# Redesigning a minibinder for a SLAP domain-containing protein

Target, a SLAP domain-containing protein from Bacillaceae: MQKLLYEPTWDKALSDKDRTLINRVFLETKASTNNKIEFSKIREAFNHKGELLVMVLIHNSTKVEFVFKEEMLHYVENDIVIAAHVFTLPSLISEPGTSMPWTFIFPVETLRSMPALNNGKLEFAIN

Starting binder: MSEEEELYKAFLEVVKKGVRVVMKRFGNPDADSDEKVEEAAKEILEQNYDDEFMFLLLKAFLGYQ

The two are predicted to dock like this:
Amino acid sequence: MQKLLYEPTWDKALSDKDRTLINRVFLETKASTNNKIEFSKIREAFNHKGELLVMVLIHNSTKVEFVFKEEMLHYVENDIVIAAHVFTLPSLISEPGTSMPWTFIFPVETLRSMPALNNGKLEFAIN
Amino acid sequence: MSEEEELYKAFLEVVKKGVRVVMKRFGNPDADSDEKVEEAAKEILEQNYDDEFMFLLLKAFLGYQ
Repeated sequence: MQKLLYEPTWDKALSDKDRTLINRVFLETKASTNNKIEFSKIREAFNHKGELLVMVLIHNSTKVEFVFKEEMLHYVENDIVIAAHVFTLPSLISEPGTSMPWTFIFPVETLRSMPALNNGKLEFAIN
Repeated sequence: MSEEEELYKAFLEVVKKGVRVVMKRFGNPDADSDEKVEEAAKEILEQNYDDEFMFLLLKAFLGYQ
């Protein structure tokens, strides 16, 4: 059964209200039996530098750990790739059978067009 | 003013700065209008704003991941 886990720094920082909301997203969107790494978008926004922040649940429904190493991710709105960036996150370990919240940051230069920040999603680039 | 209102205002200022940067990157002249920048930032917050979620999003903006 898929479990919701938090990276330790998130685990220390989250309020009960934060946890309730994340748990609701988890129950509504968790991966079931897909045996792959998938994302469920929670929120998107800009920071003060114009970087695109995409908060997601990372679902690992496989039987092995996953670590982002030179992984190209796309932020997509209405089937249009708005941003593309390569992520290498050696300290972030996605455990098998777990879902975990994380925020991916897309630098301003990786934006291909003006995001609407409406109904976007995160996905691996096809390779 | 409640803590929630203070966080909203602080977050609005952060989002306004980011919106202006992105507008300038894509040559959008609305970047020179405080009113249009604020309107865009408020729309983003309305789509993503939630009292329970604002702390989490603010922590992410300040580098707490």

All structures and outcomes here come from comparing computed models, not from measurements.

## 1. V15Q

Binder Val15, in helix 1, only grazes target Phe46. Would V15Q be preferred over the starting design?

Yes, it is predicted to bind far better and becomes the incumbent. Gln15 rests against Phe46 and hydrogen-bonds to its backbone, probably supplying an anchor that valine's nonpolar side chain cannot.

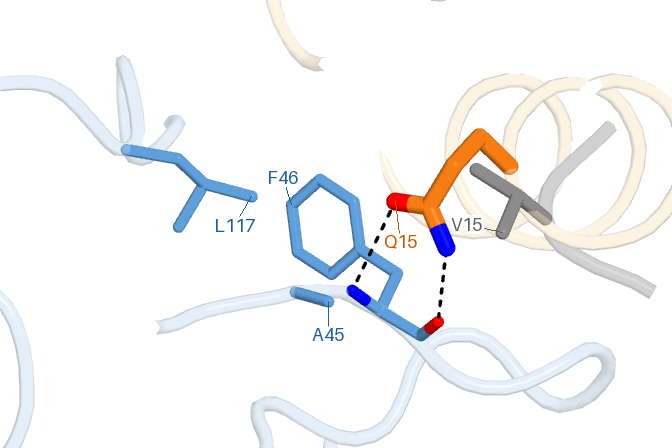
V15Q beside target Phe46, with the old side chain gray, the new one orange and target residues blue. Here and below, any dashes link polar atoms that lie close in one sampled model; the text goes by what most predictions agree on, which may be fewer bonds.

## 2. F11Q/R25K/F26L

In helix 1, Phe11 touches target Ala45, Arg25 hydrogen-bonds to the target backbone at Val108, Glu109 and Leu111, and Phe26 covers the target's Leu111–Met114 loop. What happens with F11Q/R25K/F26L?

Predicted binding deteriorates sharply. Gln11 makes no lasting contact, Lys25 lacks those bonds, and Leu26 reaches only target Ser113 and Met114. Any of these losses could contribute.

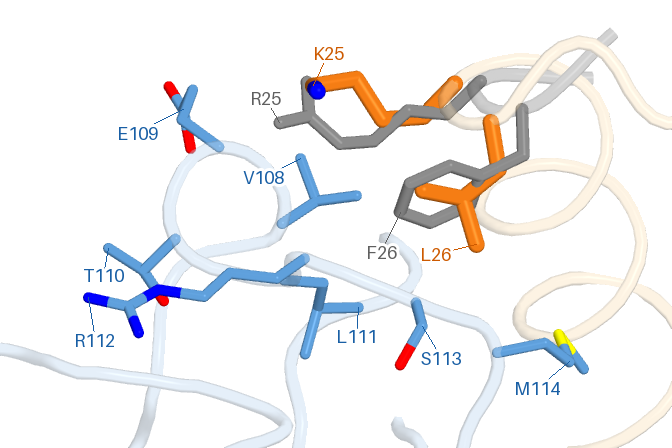
R25K and F26L beside target Val108 through Met114.

## 3. V14I

Binder Val14, in helix 1, touches target Asn47 and His48. Suppose V14I were introduced: what would follow?

Little change is predicted, so the incumbent stays. Ile14 keeps only the Asn47 contact, and its extra carbon apparently adds little.

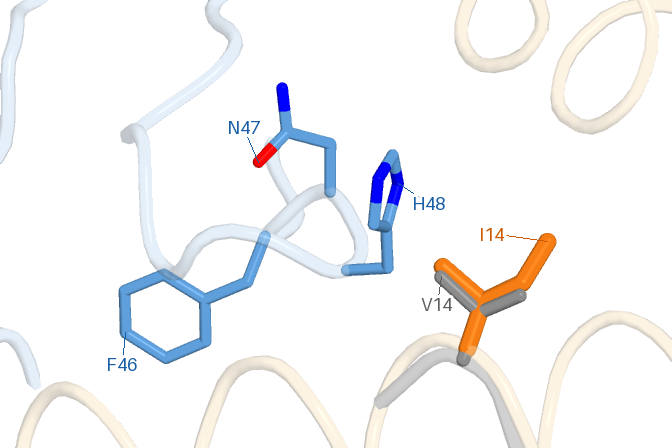
V14I beside target Asn47 and His48.

## 4. F26I

Consider F26I, replacing the binder ring that spans target Leu111–Met114. Does it raise, lower or preserve binding?

It lowers predicted binding. Ile26 reaches only Met114, and binder Arg25 loses its hydrogen bonds to the target backbone. The broad ring probably both covers the loop and steadies its neighbor.

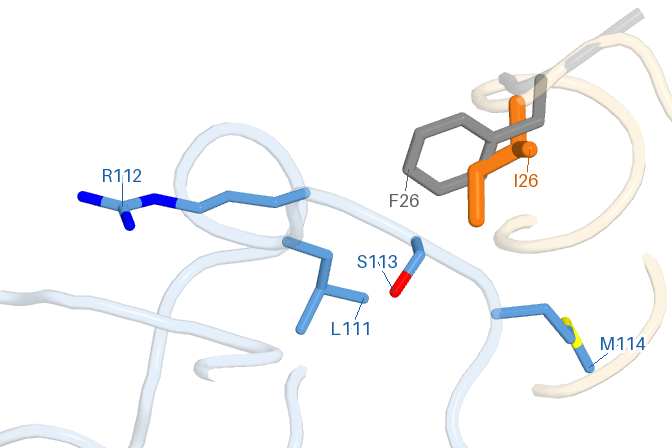
F26I beside target Leu111 through Met114.

## 5. F53M/A60I/Y64Q

In helix 3, Phe53 touches target Ile42 and Arg43, while Ala60 grazes target Met55 and Thr103. Just beyond, Tyr64 brushes target Ala13. Would F53M/A60I/Y64Q beat the incumbent?

Yes, it is predicted to bind better, and all three replacements carry forward. Met53 meets target Leu21 and Val25, Ile60 meets target Trp10 and Met55, and Gln64 hydrogen-bonds to target Thr103. Fuller hydrophobic packing may help, though no single replacement can be credited.

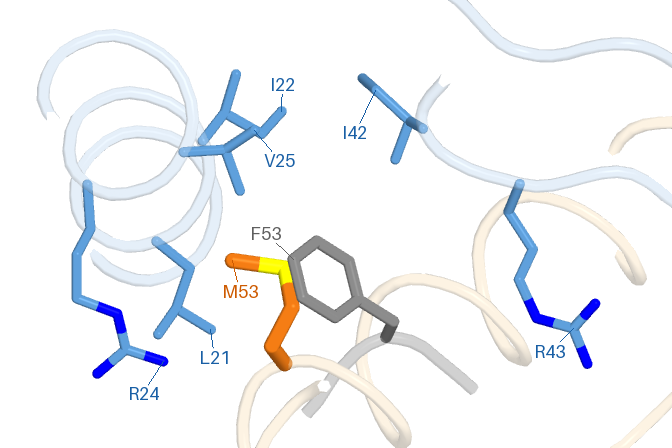
F53M among target Leu21, Val25, Ile42 and Arg43.

## 6. V19A/L57M

Val19 in helix 1 touches target Phe46, and Leu57 in helix 3 touches target Ile42, Arg43 and Met55. What happens when the binder carries V19A/L57M?

Predicted binding deteriorates. Ala19 still meets Phe46, while Met57 trades target Ile42 for Glu44, Ala45 and Leu53. These contacts do not explain the decline.

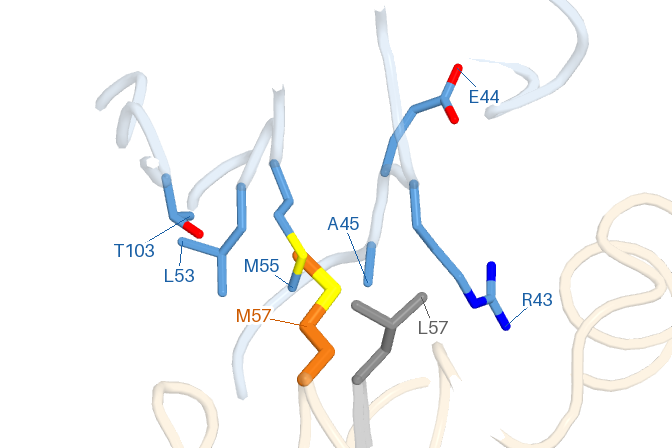
L57M near target Arg43, Ala45 and Met55, with the old binder overlaid on the new pose.

## 7. A10E/F55R

Neither Ala10 in helix 1 nor Phe55 in helix 3 consistently touches the target. Suppose A10E/F55R were introduced: how would binding respond?

It is predicted to weaken. The new charged residues make no lasting contact either, but binder Met53, Leu57 and Phe61 shift their packing, suggesting an indirect effect.

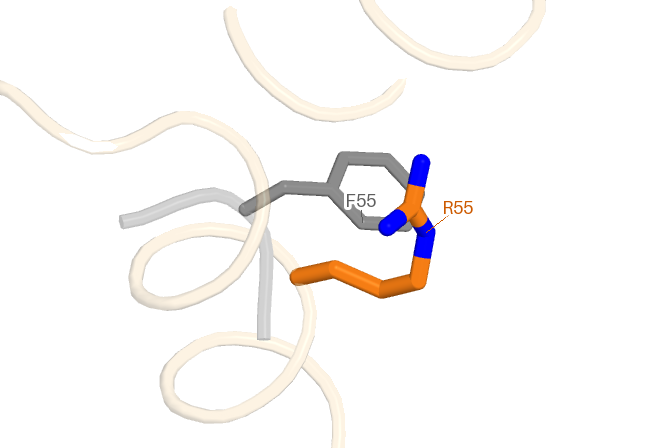
F55R, with no target residue near enough to draw.

## 8. L45M/L57F/I60A

Leu45 in helix 2 grazes target Arg43. Binder Leu57 touches target Ile42, Arg43 and Met55, and binder Ile60 touches target Trp10 and Met55. Does L45M/L57F/I60A raise, lower or preserve binding?

It greatly lowers predicted binding. Met45 is disengaged, Phe57 trades target Ile42 for Glu44 and Ala45, and Ala60 loses Met55. Alanine may leave a hydrophobic gap, though its effect is not isolated.

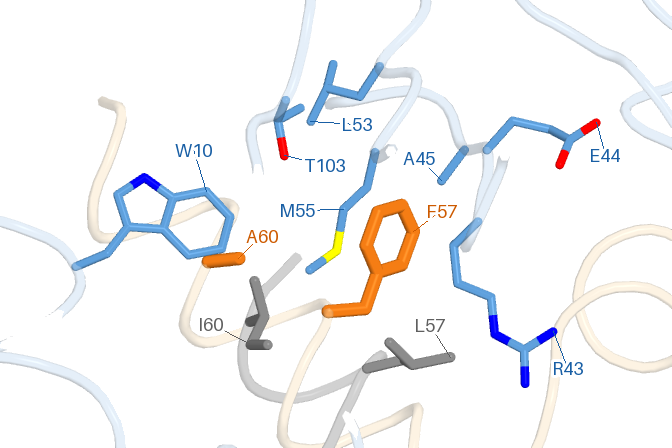
L57F and I60A near target Trp10, Arg43 and Met55.

## 9. F26V/M53W

Binder Phe26 covers target Leu111–Met114, and binder Met53 touches target Leu21 and Val25. Would F26V/M53W be preferred?

No, the incumbent is predicted to bind better. Trp53 adds target Ile42 and Arg43, but Val26 keeps only target Ser113. Uncovering the loop probably hurts, as with F26I.

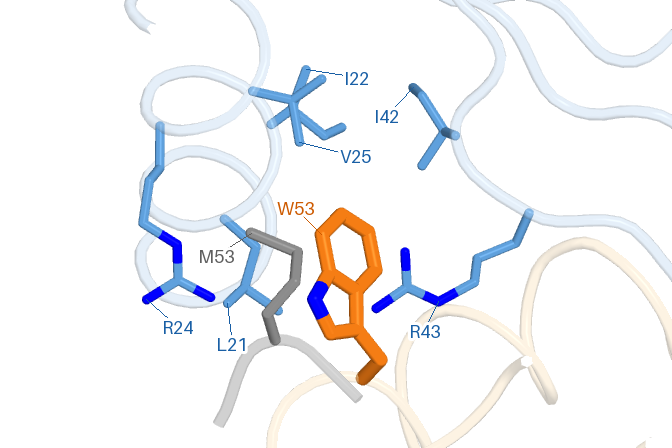
M53W among target Leu21, Val25, Ile42 and Arg43.

## 10. F11L/I44Y/F61M

Binder Phe11 touches target Ala45. Ile44, in helix 2, meets target Phe46 and Leu117, and its backbone bonds to target Arg43. Phe61, in helix 3, contacts target Arg43–Ala45, Leu53 and Met55. What happens with F11L/I44Y/F61M?

Predicted binding falls steeply. Tyr44 extends along target Met114–Leu117, but Leu11 disengages and Met61 keeps only Leu53. The contributions cannot be separated.

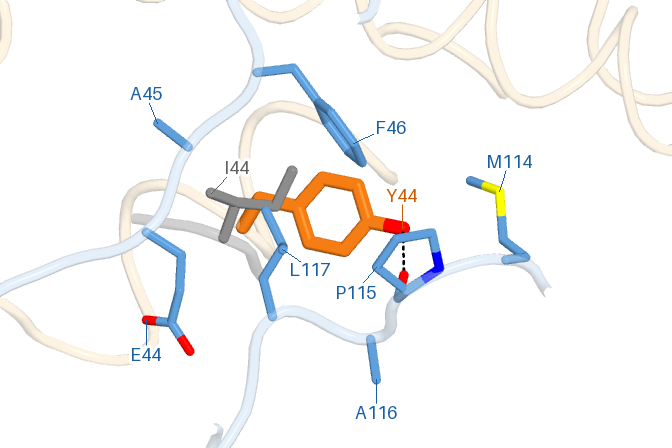
I44Y beside target Phe46 and Met114 through Leu117.

## 11. F11W/Q15L

Binder Phe11 rests on target Ala45, and binder Gln15 bonds to target Phe46. Suppose F11W/Q15L were introduced: what would happen?

Binding is expected to weaken greatly. Trp11 merely brushes Phe46, and Leu15 touches it without a hydrogen bond. Losing that anchor is a likely contributor, given the V15Q result.

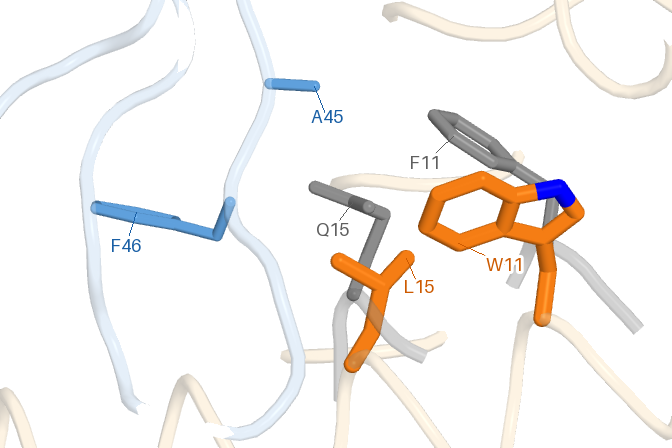
F11W and Q15L beside target Ala45 and Phe46.

## 12. F26V/E52R

Consider F26V/E52R. Binder Phe26 spans target Leu111–Met114, and Glu52 in helix 3 touches target Leu21. Does this mutant raise, lower or preserve binding?

It lowers predicted binding sharply, and the binder shifts position. Arg52 adds target Lys17, while Val26 retains only target Ser113. Neighboring positive charges may compound the loss of the ring.

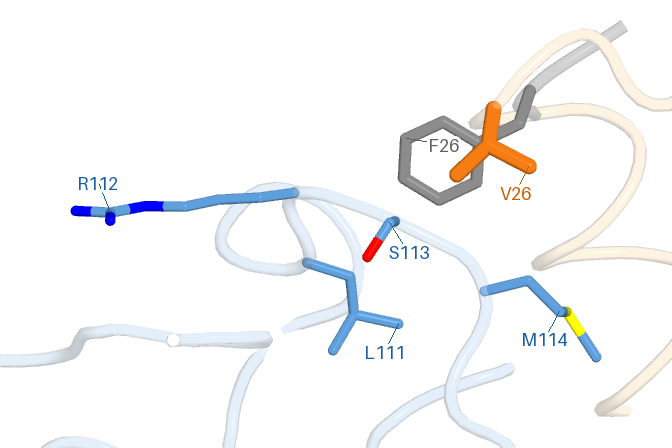
F26V beside target Leu111 through Met114.

## 13. R25K

Binder Arg25 hydrogen-bonds to the target backbone at Val108 and Glu109. Would R25K be preferred over the incumbent?

No, neither is predicted to bind better, so arginine stays. Lys25 keeps the Val108 bond and touches target Leu111. Another long, positive side chain seems sufficient, which points to F11Q or F26L as the trouble in mutant 2.

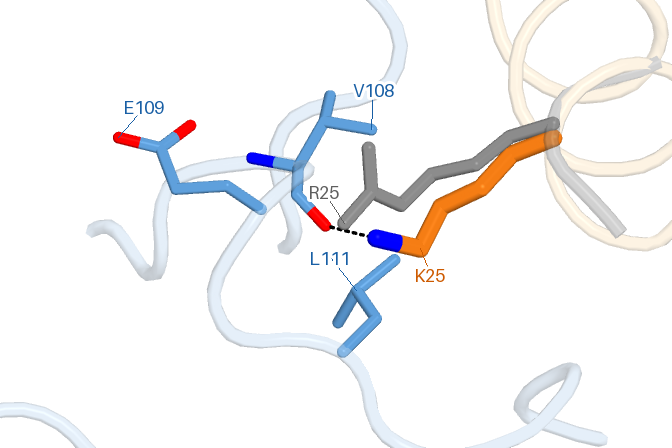
R25K beside target Val108, Glu109 and Leu111.

## 14. Q15W/V19M

Binder Gln15 and Val19 both touch target Phe46, with Gln15 bonding to its backbone. What happens with Q15W/V19M?

Predicted binding deteriorates severely. Trp15 adds target Ala45 and Leu117, and Met19 adds target Met114, but the hydrogen bond disappears and binder Ile44 leaves Phe46. Extra bulk seems a poor substitute for the polar anchor.

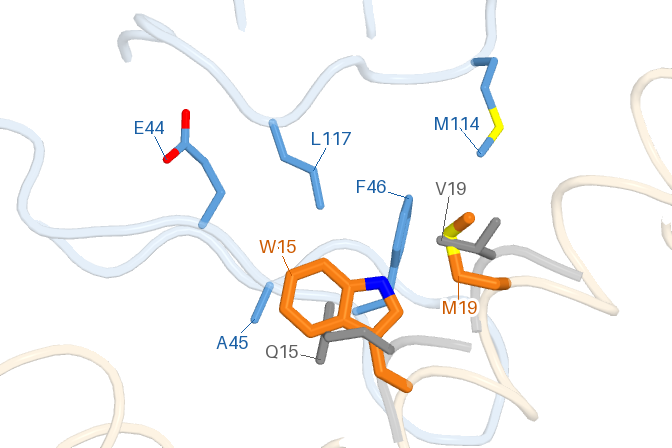
Q15W and V19M near target Phe46, Met114 and Leu117.

## 15. R25I/F61S/Q65N

Binder Arg25 bonds to target Val108 and Glu109, and binder Phe61 covers target Arg43–Ala45, Leu53 and Met55. The binder's terminal Gln65 touches target Asn47 and bonds to target His48. Suppose R25I/F61S/Q65N were introduced: what would follow?

Much weaker binding is predicted. Ile25 keeps only a nonpolar contact with Val108, Ser61 reaches only Leu53, and Asn65 disengages. Lost hydrogen bonds and reduced packing probably add up.

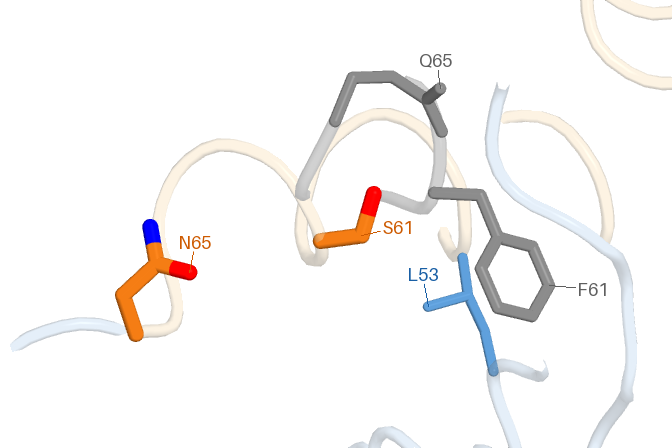
F61S and Q65N with target Leu53, the old binder overlaid on the new pose.

## 16. L57M/F61I

Consider L57M/F61I. Binder Leu57 touches target Ile42, Arg43 and Met55, while binder Phe61 covers target Arg43–Ala45, Leu53 and Met55. Does the pair raise, lower or preserve binding?

It raises predicted binding, giving a new incumbent. Met57 meets target Arg43, Ala45 and Met55, and Ile61 only target Asn47. Binder Glu52 takes over a salt bridge to target Arg24 from binder Asp50, and binder Asn48 gains hydrogen bonds to target Arg43 and Leu117. The pair may let the helices settle more favorably.

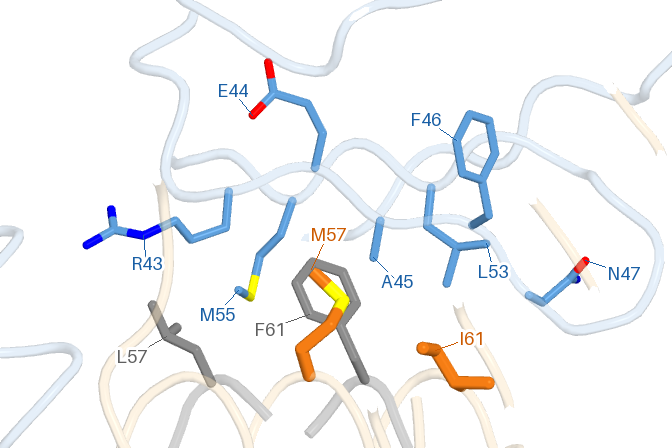
L57M and F61I near target Arg43, Ala45, Asn47 and Met55.

## 17. V14N/G18R/I61Y

Binder Val14 and Ile61 touch target Asn47, while Gly18 in helix 1 skims target Phe46–His48 and Gly50. Would V14N/G18R/I61Y be preferred?

No, the incumbent is predicted to bind far better. The mutant cannot be placed reliably on the target, so its contacts are unknown. Arginine may not fit where glycine sat, but that is conjecture.

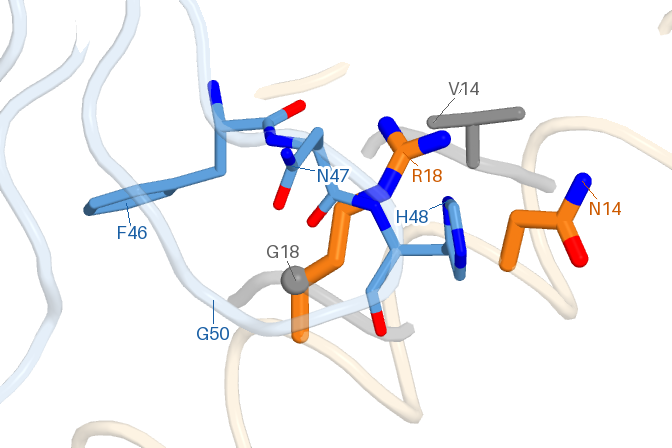
V14N and G18R with target Phe46, Asn47, His48 and Gly50.

## 18. E52I/I61F

Binder Glu52 forms a salt bridge with target Arg24, and binder Ile61 touches target Asn47. What happens with E52I/I61F?

Predicted binding drops sharply. Ile52 meets target Lys17, Asp18 and Leu21, and Phe61 adds target Leu53. Binder Asp50 regains Arg24, but binder Lys59 loses its salt bridge to target Asp18. A nonpolar residue may suit this charged patch poorly, though the restored ring could also matter.

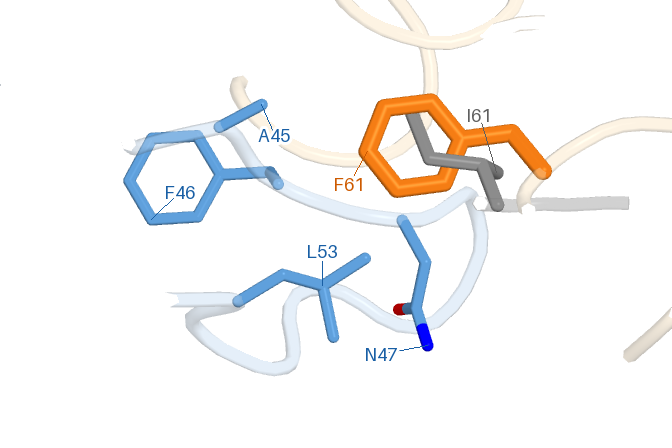
I61F beside target Asn47 and Leu53.

## 19. V19Y

Binder Val19 rests against target Phe46. Suppose V19Y were introduced: how would binding change?

It is predicted to weaken. Tyr19 adds target Met114, but binder Ile44 loses Phe46 and binder Glu52 loses its salt bridge. The larger ring probably disturbs the surrounding fit.

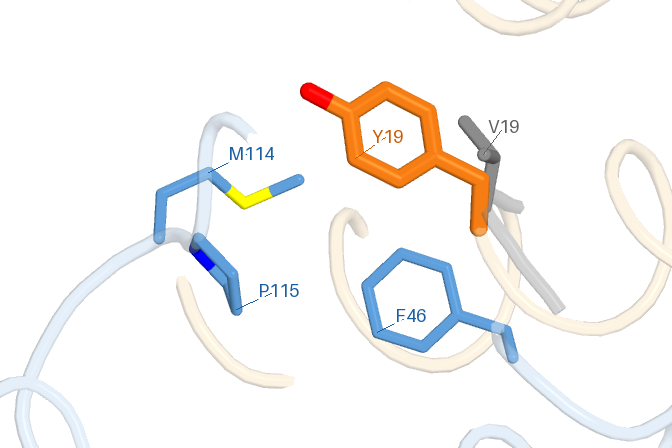
V19Y beside target Phe46, Met114 and Pro115.

## The resulting design

The best design is mutant 16, which carries V15Q/F53M/L57M/A60I/F61I/Y64Q and is predicted to bind far better than the start, with a confidently modelled interface.

Final binder: MSEEEELYKAFLEVQKKGVRVVMKRFGNPDADSDEKVEEAAKEILEQNYDDEMMFLMLKIILGQQ

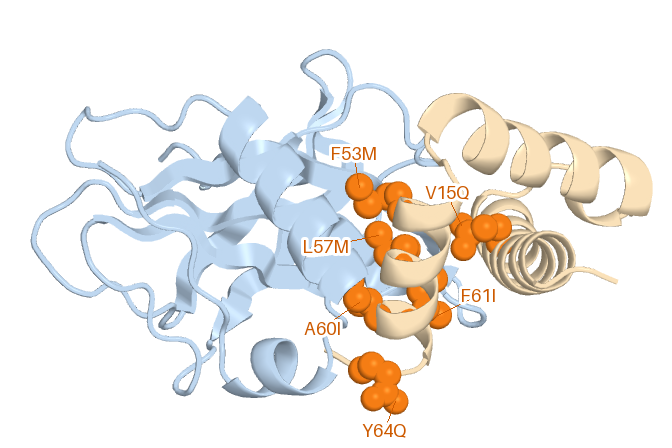
The whole final complex, with the target pale blue, the binder pale orange and changed side chains as orange spheres.

## What this target wants

On binder helix 1, the predictions favor glutamine at 15 to bond with the backbone of target Phe46, and phenylalanine at 26 to cover target Leu111–Met114. Single replacements support both. Valine suits position 19, while 25 accepts arginine or lysine and 14 accepts valine or isoleucine. On helix 2, Ile44 rests against target Phe46 and Leu117, and Asn48 supplies hydrogen bonds.

On helix 3, where the evidence comes from combined replacements, the predictions favor methionine at 53 and 57 and isoleucine at 60 and 61. With binder Leu56, these cover a surface including target Trp10, Leu21 and Met55. Binder Glu52 and Lys59 complement the charges of target Arg24 and Asp18.

The predictions argue against smaller aliphatic residues at binder position 26, nonpolar ones at 15 and bulk at 19. Every mutant replacing binder Phe11, Gly18 or Glu52 also fared much worse, though always alongside other changes. A side chain that touches more of the target is not necessarily an improvement, so check what its neighbors lose.